# Tuning a nanobody against a thioredoxin domain-containing protein

The target is a thioredoxin domain-containing protein from Micromonosporaceae.

Target sequence: MRKAALLLVLLLAGCSTDPPAVDPSPSTVVPFAGCAGLGPGQAELPEVSLPCFAGGESVQMRQLRGPAVVNFWASWCEPCRAELPAFQRLSELNRVSVVGVATDDRRESAIALADDLGLKIPTLFDSSGELRRALGEPNLPLTLFIDSSGKVTKYVGPALTDEKLAELVRERLGVA

Starting nanobody, numbered sequentially rather than by an antibody scheme: EVQLVESGGGLVQAGGSLRLSCVASGITISDDALAWYRQPPGNERDWVATIKDDYINYADSVKGRFTVSRDNAKNTLYLQMNSLEPEDTATYYCWDHDEGIWGQGTLVTVSS

A model of the two together, with the target as the first chain:
């Protein structure tokens, strides 16, 4: 069977038509807040720069300002999906900067998950996992805690609940 | 034409083992995020396991009993299921997250 036969059928039958074609351009609207205000600061992170999902200048990881919480996630990561609402709720308290890193993922898939969860936090896009690999961390979810002096601690473990996340924020960042 | 086709389901006694296969055609799955889901009778589809590059993870209910793996040369995803329990009875589906496609499913029945 040849694909040319299918094309010939389309050419003969399809003259006019049809439901309006959807423009395949994938990136016109994103659910995430902009990344302005994440710096200037100092953070003990690798020399990596990541694009902001909502556009604008790339963000230098070393210039993130603490106290901050950085959560790494992917749309295909079910434990990430389970914990992301807690990070959204934490961000809504306005007590600490909360930043997402959509890692090892396709842009459209990350947007679809964010839409499904109502996730609006400022989010960086790391499609190839450059930052995660520079940190030497193979697992997801991953959460970083950047304190006001720029020191960084990691959490790798079970999906975070609101209670456990609040506990870690108090303990590692000194924020209630 | 892009397809995922599961096989290897059947009837097995509790404590037994089965290996499910999911063969992909029309796409190469080596770089994709792939998963197994299952739908128990009368219930919603539940996540079982995901494999993406070196990342592998499982639902708590199957950890230690099930193993997901991939053979890129055969374009095939596997699920090895050991120590099966009646609660594992379900239709098992292969999912390619990147392509957004499901297989048709394979039924596993675990009798006590």
């Amino acid at each position: 069977m040849r694909k040319a036969a299918l094309l010939l059928v389309l050419l003969l039958a399809g003259c006019s038509t049809d439901p309006p074609a959807v423009d395949p351009s994938p990136s016109t609207v994103v659910p995430f807040a902009g990344c302005a205000g994440l710096g200037p600061g100092q953070a003990e992170l690798p020399e990596v720069s990541l694009p902001c999902f909502a556009g604008g200048e790339s963000v230098q990881m070393r210039q993130l300002r603490g106290p901050a919480v950085v959560n790494f996630w992917a749309s295909w990561c079910e434990p990430c999906r389970a914990e992301l609402p807690a990070f959204q709720r934490l961000s809504e308290l306005n007590r600490v900067s909360v930043v997402g890193v959509a890692t090892d993922d396709r842009r459209e898939s990350a947007i679809a998950l964010a839409d499904d969860l109502g996730l609006k936090i400022p989010t960086l896009f790391d499609s190839s996992g450059e930052l995660r690999r520079a940190l030497g961390e193979p697992n997801l979810p991953l959460t970083l805690f950047i304190d006001s002096s720029g020191k960084v601690t990691k959490y790798v473990g079970p999906a975070l609940t609101d209670e456990k996340l609040a506990e870690l924020v108090r303990e590692r960042l000194g924020v209630a | 034409e892009v397809q995922l086709v599961e096989s290897g389901g059947g009837l097995v006694q509790a404590g037994g083992s089965l290996r499910l296969s999911c063969v992909a055609s029309g796409i190469t799955i080596s770089d994709d995020a792939l998963a197994w889901y299952r739908q128990p009778p009368g219930n919603e589809r539940d996540w079982v396991a995901t494999i993406k590059d070196d990342y592998i993870n499982y639902a708590d209910s199957v950890k230690g009993r099930f193993t997901v793996s991939r053979d890129n040369a055969k374009n095939t995803l596997y699920l090895q299921m050991n120590s099966l329990e009646p609660e594992d009875t379900a239709t098992y589906y292969c999912w390619d997250h990147d392509e957004g496609i499901w297989g048709q499913g394979t039924l596993v029945t675990v009798s006590s």

Every structure and binding outcome here comes from computation, not measurement.

## Trial 1: Asp54 to Ser and Tyr55 to Asn

In the binder's CDR2 loop, Asp54 has no lasting target contact, while Tyr55 rests against the target's Trp76 and Leu140. What happens when both become small, neutral polar residues?

Prediction: The variant ranks worse, leaving the starting design as the incumbent, the best so far. Ser54 finds no partner. Asn55 still touches Trp76 and hydrogen-bonds to the target's Arg132 and Pro138 backbone, while binder Asn57 bonds to the Leu140 backbone. These gains may not repay the lost nonpolar packing against Leu140, though neither mutation is tested alone.

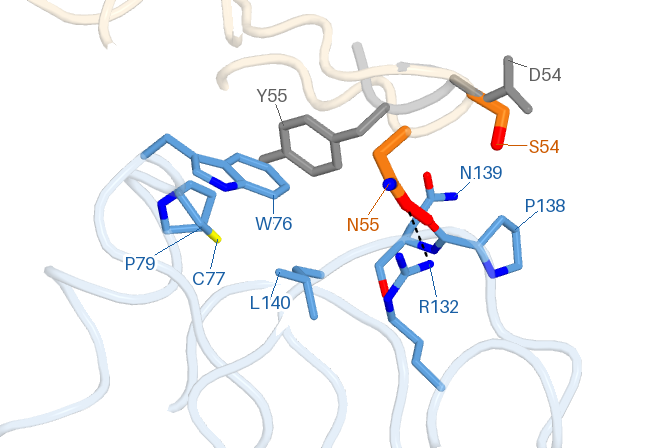
Tyr55 to Asn and Asp54 to Ser, with old side chains gray, new ones orange, and target residues including Trp76, Arg132 and Leu140 blue. Here and below, any dashes link polar atoms that lie close in one sampled model; a bond that most other predictions lack is treated as absent in the text.

## Trial 2: Thr50 to Leu

Thr50, in the binder's CDR2, only grazes the target's Trp76. How does a larger, nonpolar leucine fare there?

Prediction: Predicted binding is far weaker, and the mutation is dropped. Leu50 does meet Trp76, binder Tyr55 bonds to the target's Leu140 backbone, and binder Asp98 forms a salt bridge with target Arg106. The contacts do not explain the decline, although crowding beside Trp76 is a possibility.

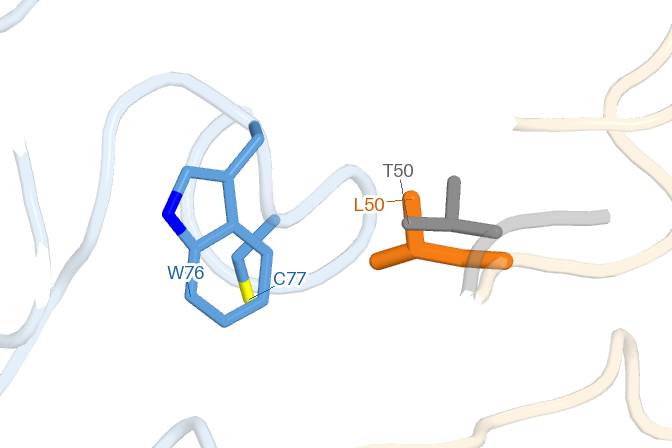
Thr50 to Leu beside the target's Trp76 and Cys77.

## Trial 3: Thr50 to Ala, Asp54 to Ser and Asp98 to Tyr

Binder Thr50 brushes target Trp76, Asp54 has no regular partner, and Asp98 in CDR3 hydrogen-bonds through its backbone to target Arg106. What follows from shrinking the first two and making the third aromatic?

Prediction: This design ranks better and becomes the incumbent. The binder shifts on the target. Tyr98 lies against the target's Trp76, Arg106 and Ser109 and hydrogen-bonds to Asp105 and the Arg106 backbone, while Ala50 and Ser54 make no consistent contact. Tyrosine plausibly suits this patch by offering a broad ring and a hydroxyl while removing a negative charge near Asp105, but its contribution is not isolated.

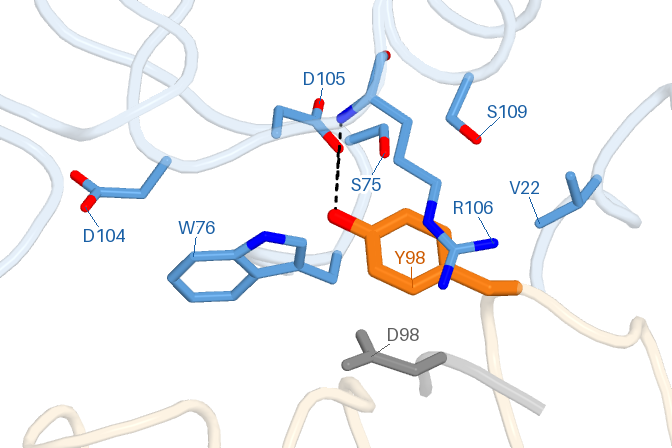
Asp98 to Tyr among the target's Trp76, Asp105, Arg106 and Ser109.

## Trial 4: Tyr55 to Phe, His97 to Tyr and Tyr98 to Asp

Binder Tyr55 now touches the target's Trp76, Asn139 and Leu140. In CDR3, His97 sits against target Ser75 and Trp76, hydrogen-bonding to the serine, and Tyr98 holds the patch around Arg106. How does the interface respond when all three change?

Prediction: The variant ranks far worse and is set aside. No reliable binding arrangement emerges, so there are no new contacts to read. Disturbing two hydrogen-bonding CDR3 side chains is a possible cause, but Phe55 could also contribute.

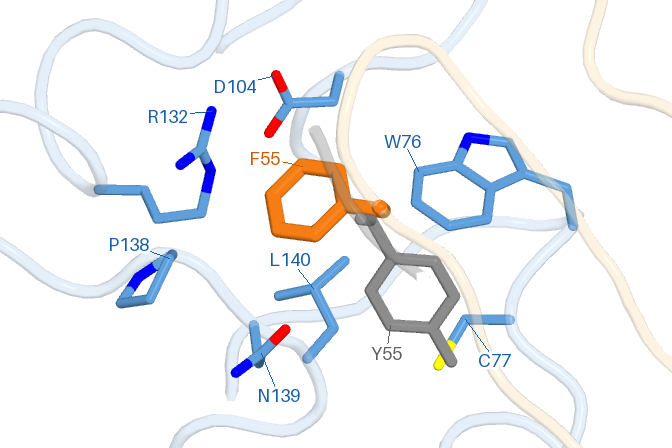
Tyr55 to Phe with the target's Trp76, Asn139 and Leu140.

## Trial 5: His97 to Thr

The binder's His97 contacts target Ser75 and Trp76, with a hydrogen bond to Ser75. Can threonine, smaller but also polar, fill that role?

Prediction: Predicted binding weakens sharply, so histidine stays. Thr97 touches both residues without making the hydrogen bond. Its neighbour Tyr98 also loses its bonds to target Asp105 and Arg106, although binder Asp32 gains a salt bridge with Arg106. Histidine seems both to anchor Ser75 and to help position the tyrosine.

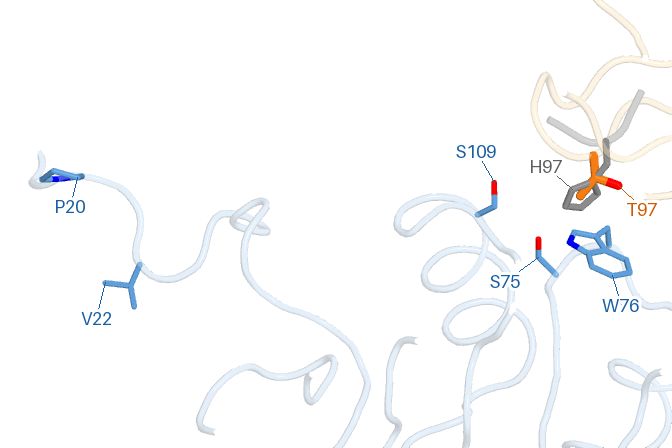
His97 to Thr near the target's Ser75, Trp76 and Ser109.

## Trial 6: Asn57 to His

Asn57 in CDR2 makes only glancing contact with the target's Pro79 and Leu140. What does a ring do here?

Prediction: It ranks worse, and the incumbent stands. His57 settles against Pro79, but the binder moves and its framework residue Trp47 loses contact with that proline. The larger side chain appears to gain its contact at the expense of an existing one.

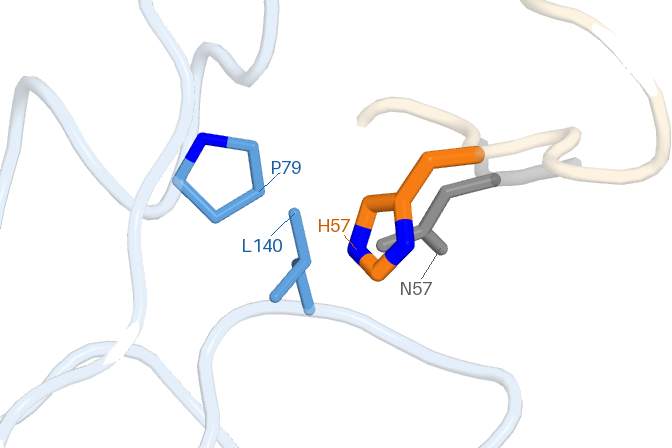
Asn57 to His beside the target's Pro79 and Leu140.

## Trial 7: Tyr55 to Leu and Trp95 to Arg

Binder Tyr55 leans on the target's Trp76, Asn139 and Leu140, whereas Trp95 in CDR3 has no stable target contact. What comes of replacing both aromatics?

Prediction: Predicted binding is stronger, and both mutations enter the incumbent. Leu55 nestles among the target's Trp76, Asp104, Arg132 and Pro138. Binder Asn57 gains a hydrogen bond to the Leu140 backbone, while Tyr98 leaves Trp76. Compact, nonpolar leucine may fit this site more comfortably than tyrosine. Arg95 finds no target partner, but an indirect effect remains possible.

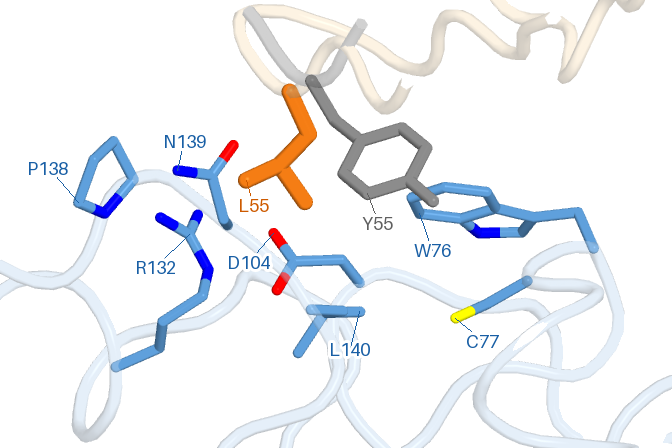
Tyr55 to Leu among the target's Trp76, Asp104, Arg132 and Pro138.

## Trial 8: Leu55 to Arg and Tyr98 to Phe

Binder Leu55 touches target Trp76, Pro138 and the oppositely charged Asp104 and Arg132. Binder Tyr98 hydrogen-bonds to target Asp105 and the Arg106 backbone. What is the effect of adding a positive charge at one site and removing a hydroxyl at the other?

Prediction: The pair ranks far worse and is discarded. Arg55 forms a salt bridge with Asp104, but it sits near the positive Arg132 and gives up Trp76. Phe98 contacts target Trp76, Arg106 and Ser109 with neither hydrogen bond. Charge repulsion and the missing bonds could both matter.

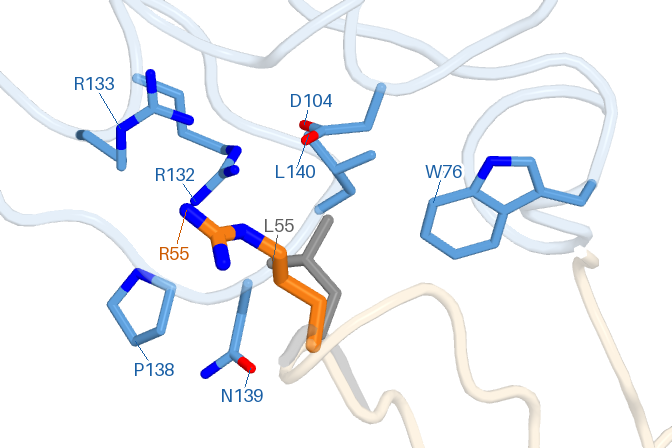
Leu55 to Arg with the target's Trp76, Asp104 and Arg132.

## Trial 9: Ala33 to Phe, Ala50 to Trp and Asn57 to Tyr

In the incumbent, Ala33 in CDR1 and Ala50 in CDR2 both touch target Trp76, and Asn57 bonds to the target's Leu140 backbone. How do three aromatic side chains perform in their place?

Prediction: Predicted binding is much weaker, and none is kept. The variant cannot be placed on the target with confidence. A reasonable guess is that the rings fill space that Trp76 and its neighbours need.

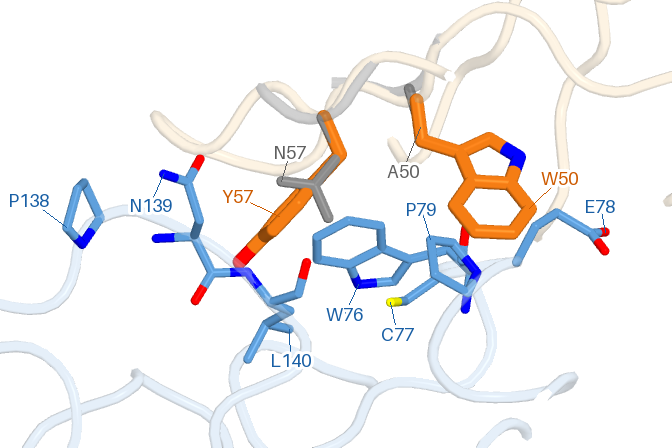
Asn57 to Tyr and Ala50 to Trp, with the variant overlaid on the earlier design's pose, near target Trp76, Pro79 and Leu140.

## Trial 10: Asn57 to Ser

Binder Asn57 meets the target through its hydrogen bond to the Leu140 backbone. What changes with a shorter polar side chain?

Prediction: Serine ranks better and joins the incumbent. It keeps the bond and also fits against target Cys77 and Leu140. Binder Lys52 now reaches target Asp104, Ser54 hydrogen-bonds to Arg132, and Leu55 touches Asn139, although framework Tyr37 loses its bond to target Glu78. The shorter side chain probably lets CDR2 sit closer.

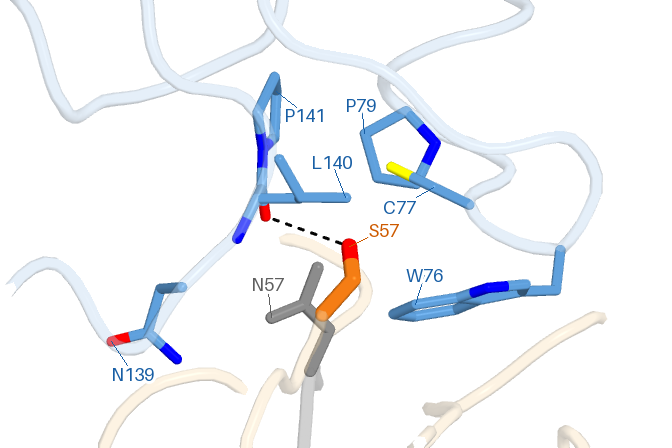
Asn57 to Ser beside the target's Trp76, Cys77 and Leu140.

## Trial 11: Leu55 to Trp and Ile56 to Gln

Binder Leu55 contacts the target's Trp76, Asp104, Arg132 and the loop from Pro138 to Leu140. The backbone of neighbouring Ile56 hydrogen-bonds to all three loop residues. How does this stretch take a large ring and an amide?

Prediction: The design ranks far worse, so the incumbent holds. Trp55 retains leucine's partners, adds target Thr103 and hydrogen-bonds to Asp104. However, Gln56 lacks the bond to Asn139, binder Ser57 loses its packing, and framework Asp60 leaves target Pro158. The bulky ring may push its neighbours away, though glutamine could share responsibility.

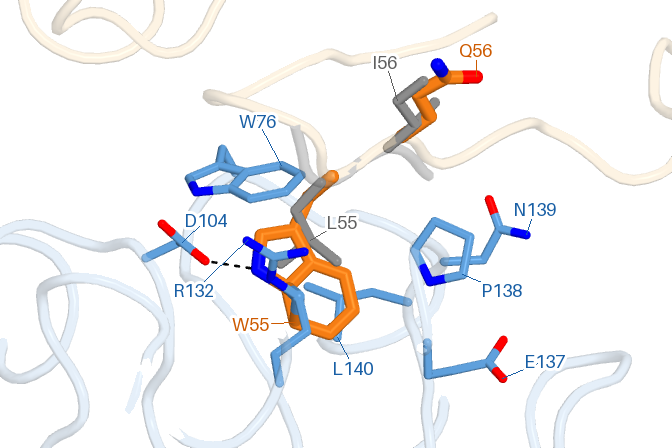
Leu55 to Trp and Ile56 to Gln near the target's Asp104, Arg132, Pro138 and Asn139.

## Trial 12: Leu55 to Phe

Binder Leu55 lies between target Trp76, Asp104, Arg132 and the Pro138 to Leu140 loop. Does phenylalanine, also nonpolar, behave differently?

Prediction: Predicted binding is far weaker, and leucine remains. Phe55 reaches target Arg133 but loses Asn139 and Leu140. The hydrogen bonds from binder Ser54 to Arg132 and from Ile56 to Asn139 also disappear. This single mutation suggests that shape matters here as well as hydrophobicity.

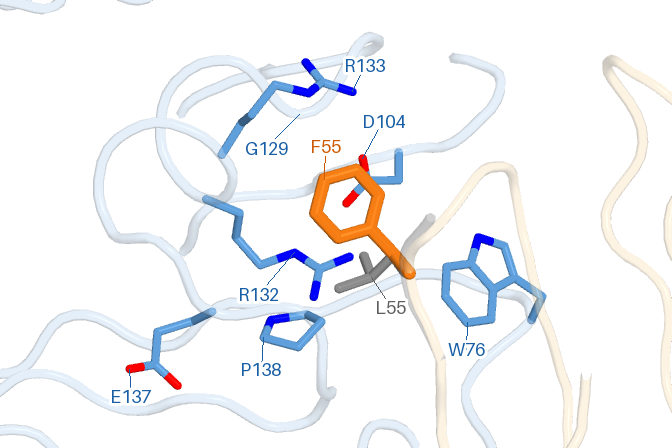
Leu55 to Phe, with the old binder overlaid on the new pose, near target Trp76, Arg132, Arg133 and Pro138.

## Trial 13: Ser54 to Leu and Ser57 to Thr

Binder Ser54 hydrogen-bonds to target Arg132, while Ser57 touches target Cys77 and Leu140 and bonds to the latter's backbone. What happens when both serines grow?

Prediction: The result ranks worse, and both serines stay. Leu54 has no steady partner, and Thr57 keeps only the packing against Leu140. Binder Ile56 loses its bonds to target Pro138 and Asn139, and Lys52 leaves Asp104, although Tyr37 regains its bond to Glu78. Together, the mutations seem to loosen the fit of CDR2.

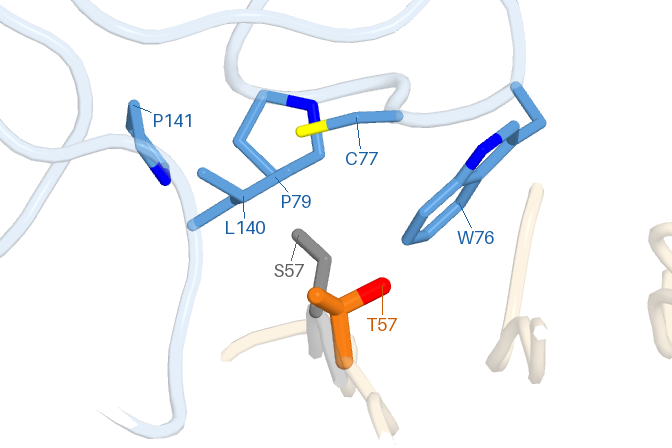
Ser57 to Thr beside the target's Cys77, Pro79 and Leu140.

## Trial 14: Ser54 to Asn, Ile56 to Pro and Tyr98 to Val

All three binder residues hydrogen-bond to the target: Ser54 to Arg132, the Ile56 backbone to Pro138, Asn139 and Leu140, and Tyr98 to Asp105 and Arg106. How do their replacements compare?

Prediction: They rank far worse and are not retained. Asn54 merely skims Arg132, Pro56 bonds only to Leu140, and Val98 just rests against Arg106. Binder Leu55 and His97 also lose packing against target Pro138 and Ser75, respectively. Proline has no backbone NH to donate and valine has no hydroxyl, so the loss probably has several sources.

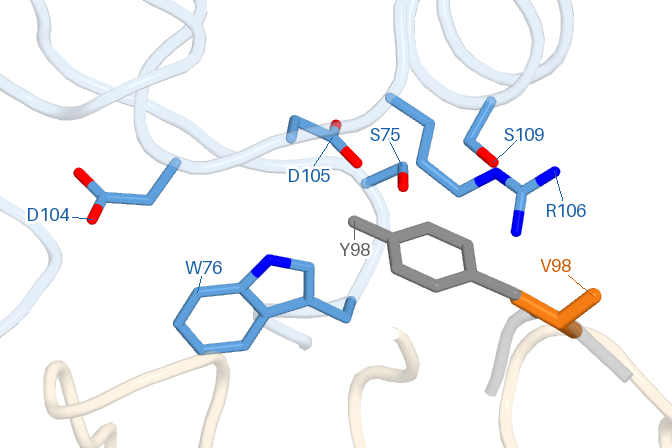
Tyr98 to Val near the target's Asp105, Arg106 and Ser109.

## Trial 15: Ile51 to Val

Ile51 in the binder's CDR2 hardly reaches target Trp76. Does trimming it by one carbon matter?

Prediction: Predicted binding is essentially unchanged, and the incumbent keeps isoleucine. Val51 makes the same faint contact, suggesting that the extra carbon contributes little to the interface.

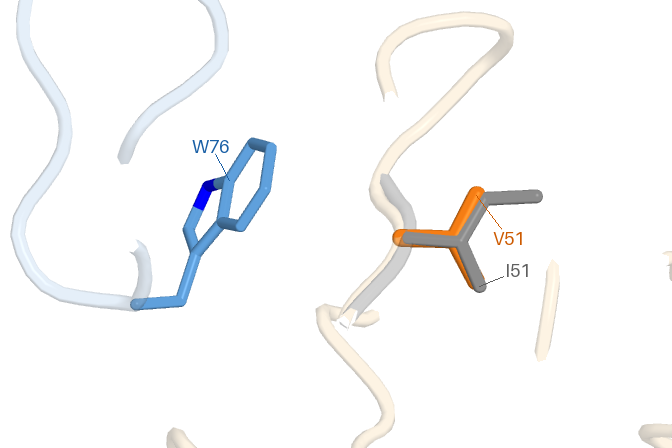
Ile51 to Val with the target's Trp76.

## The resulting design and what the target wants

The overall best is the design from trial 10. It carries Thr50 to Ala, Asp54 to Ser, Tyr55 to Leu, Asn57 to Ser, Trp95 to Arg and Asp98 to Tyr. It ranks far better than the start, and its interface is predicted with confidence.

Final sequence: EVQLVESGGGLVQAGGSLRLSCVASGITISDDALAWYRQPPGNERDWVAAIKDSLISYADSVKGRFTVSRDNAKNTLYLQMNSLEPEDTATYYCRDHYEGIWGQGTLVTVSS

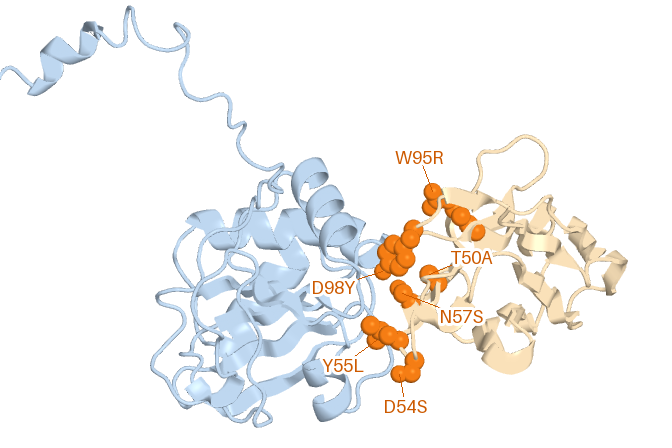
The final complex, with the target pale blue, the binder pale orange, and side chains that differ from the start as orange spheres.

The predictions favor a binder that surrounds the target's Trp76 while leaving it room. Small Ala33 and Ala50 touch it alongside Lys52, Leu55 and His97, and framework Trp47 covers target Glu78 and Pro79.

In CDR2, they favor a medium-sized aliphatic leucine at 55, small hydrogen-bonding serines at 54 and 57, and a backbone at 56 free to pair with the target's Pro138 to Leu140 loop. In CDR3, they favor rings that also hydrogen-bond: His97 for target Ser75, and Tyr98 for target Asp105 and Arg106. CDR1 also holds Arg106, through the Asp31 backbone and an Asp32 salt bridge.

The predictions argue against bulk at 50 or 57, phenylalanine at 55 and threonine at 97. With less certainty, because these come in combinations, they also disfavor tryptophan or arginine at 55, proline at 56 and replacing Tyr98. An added contact is a poor trade when it costs neighbouring residues their fit.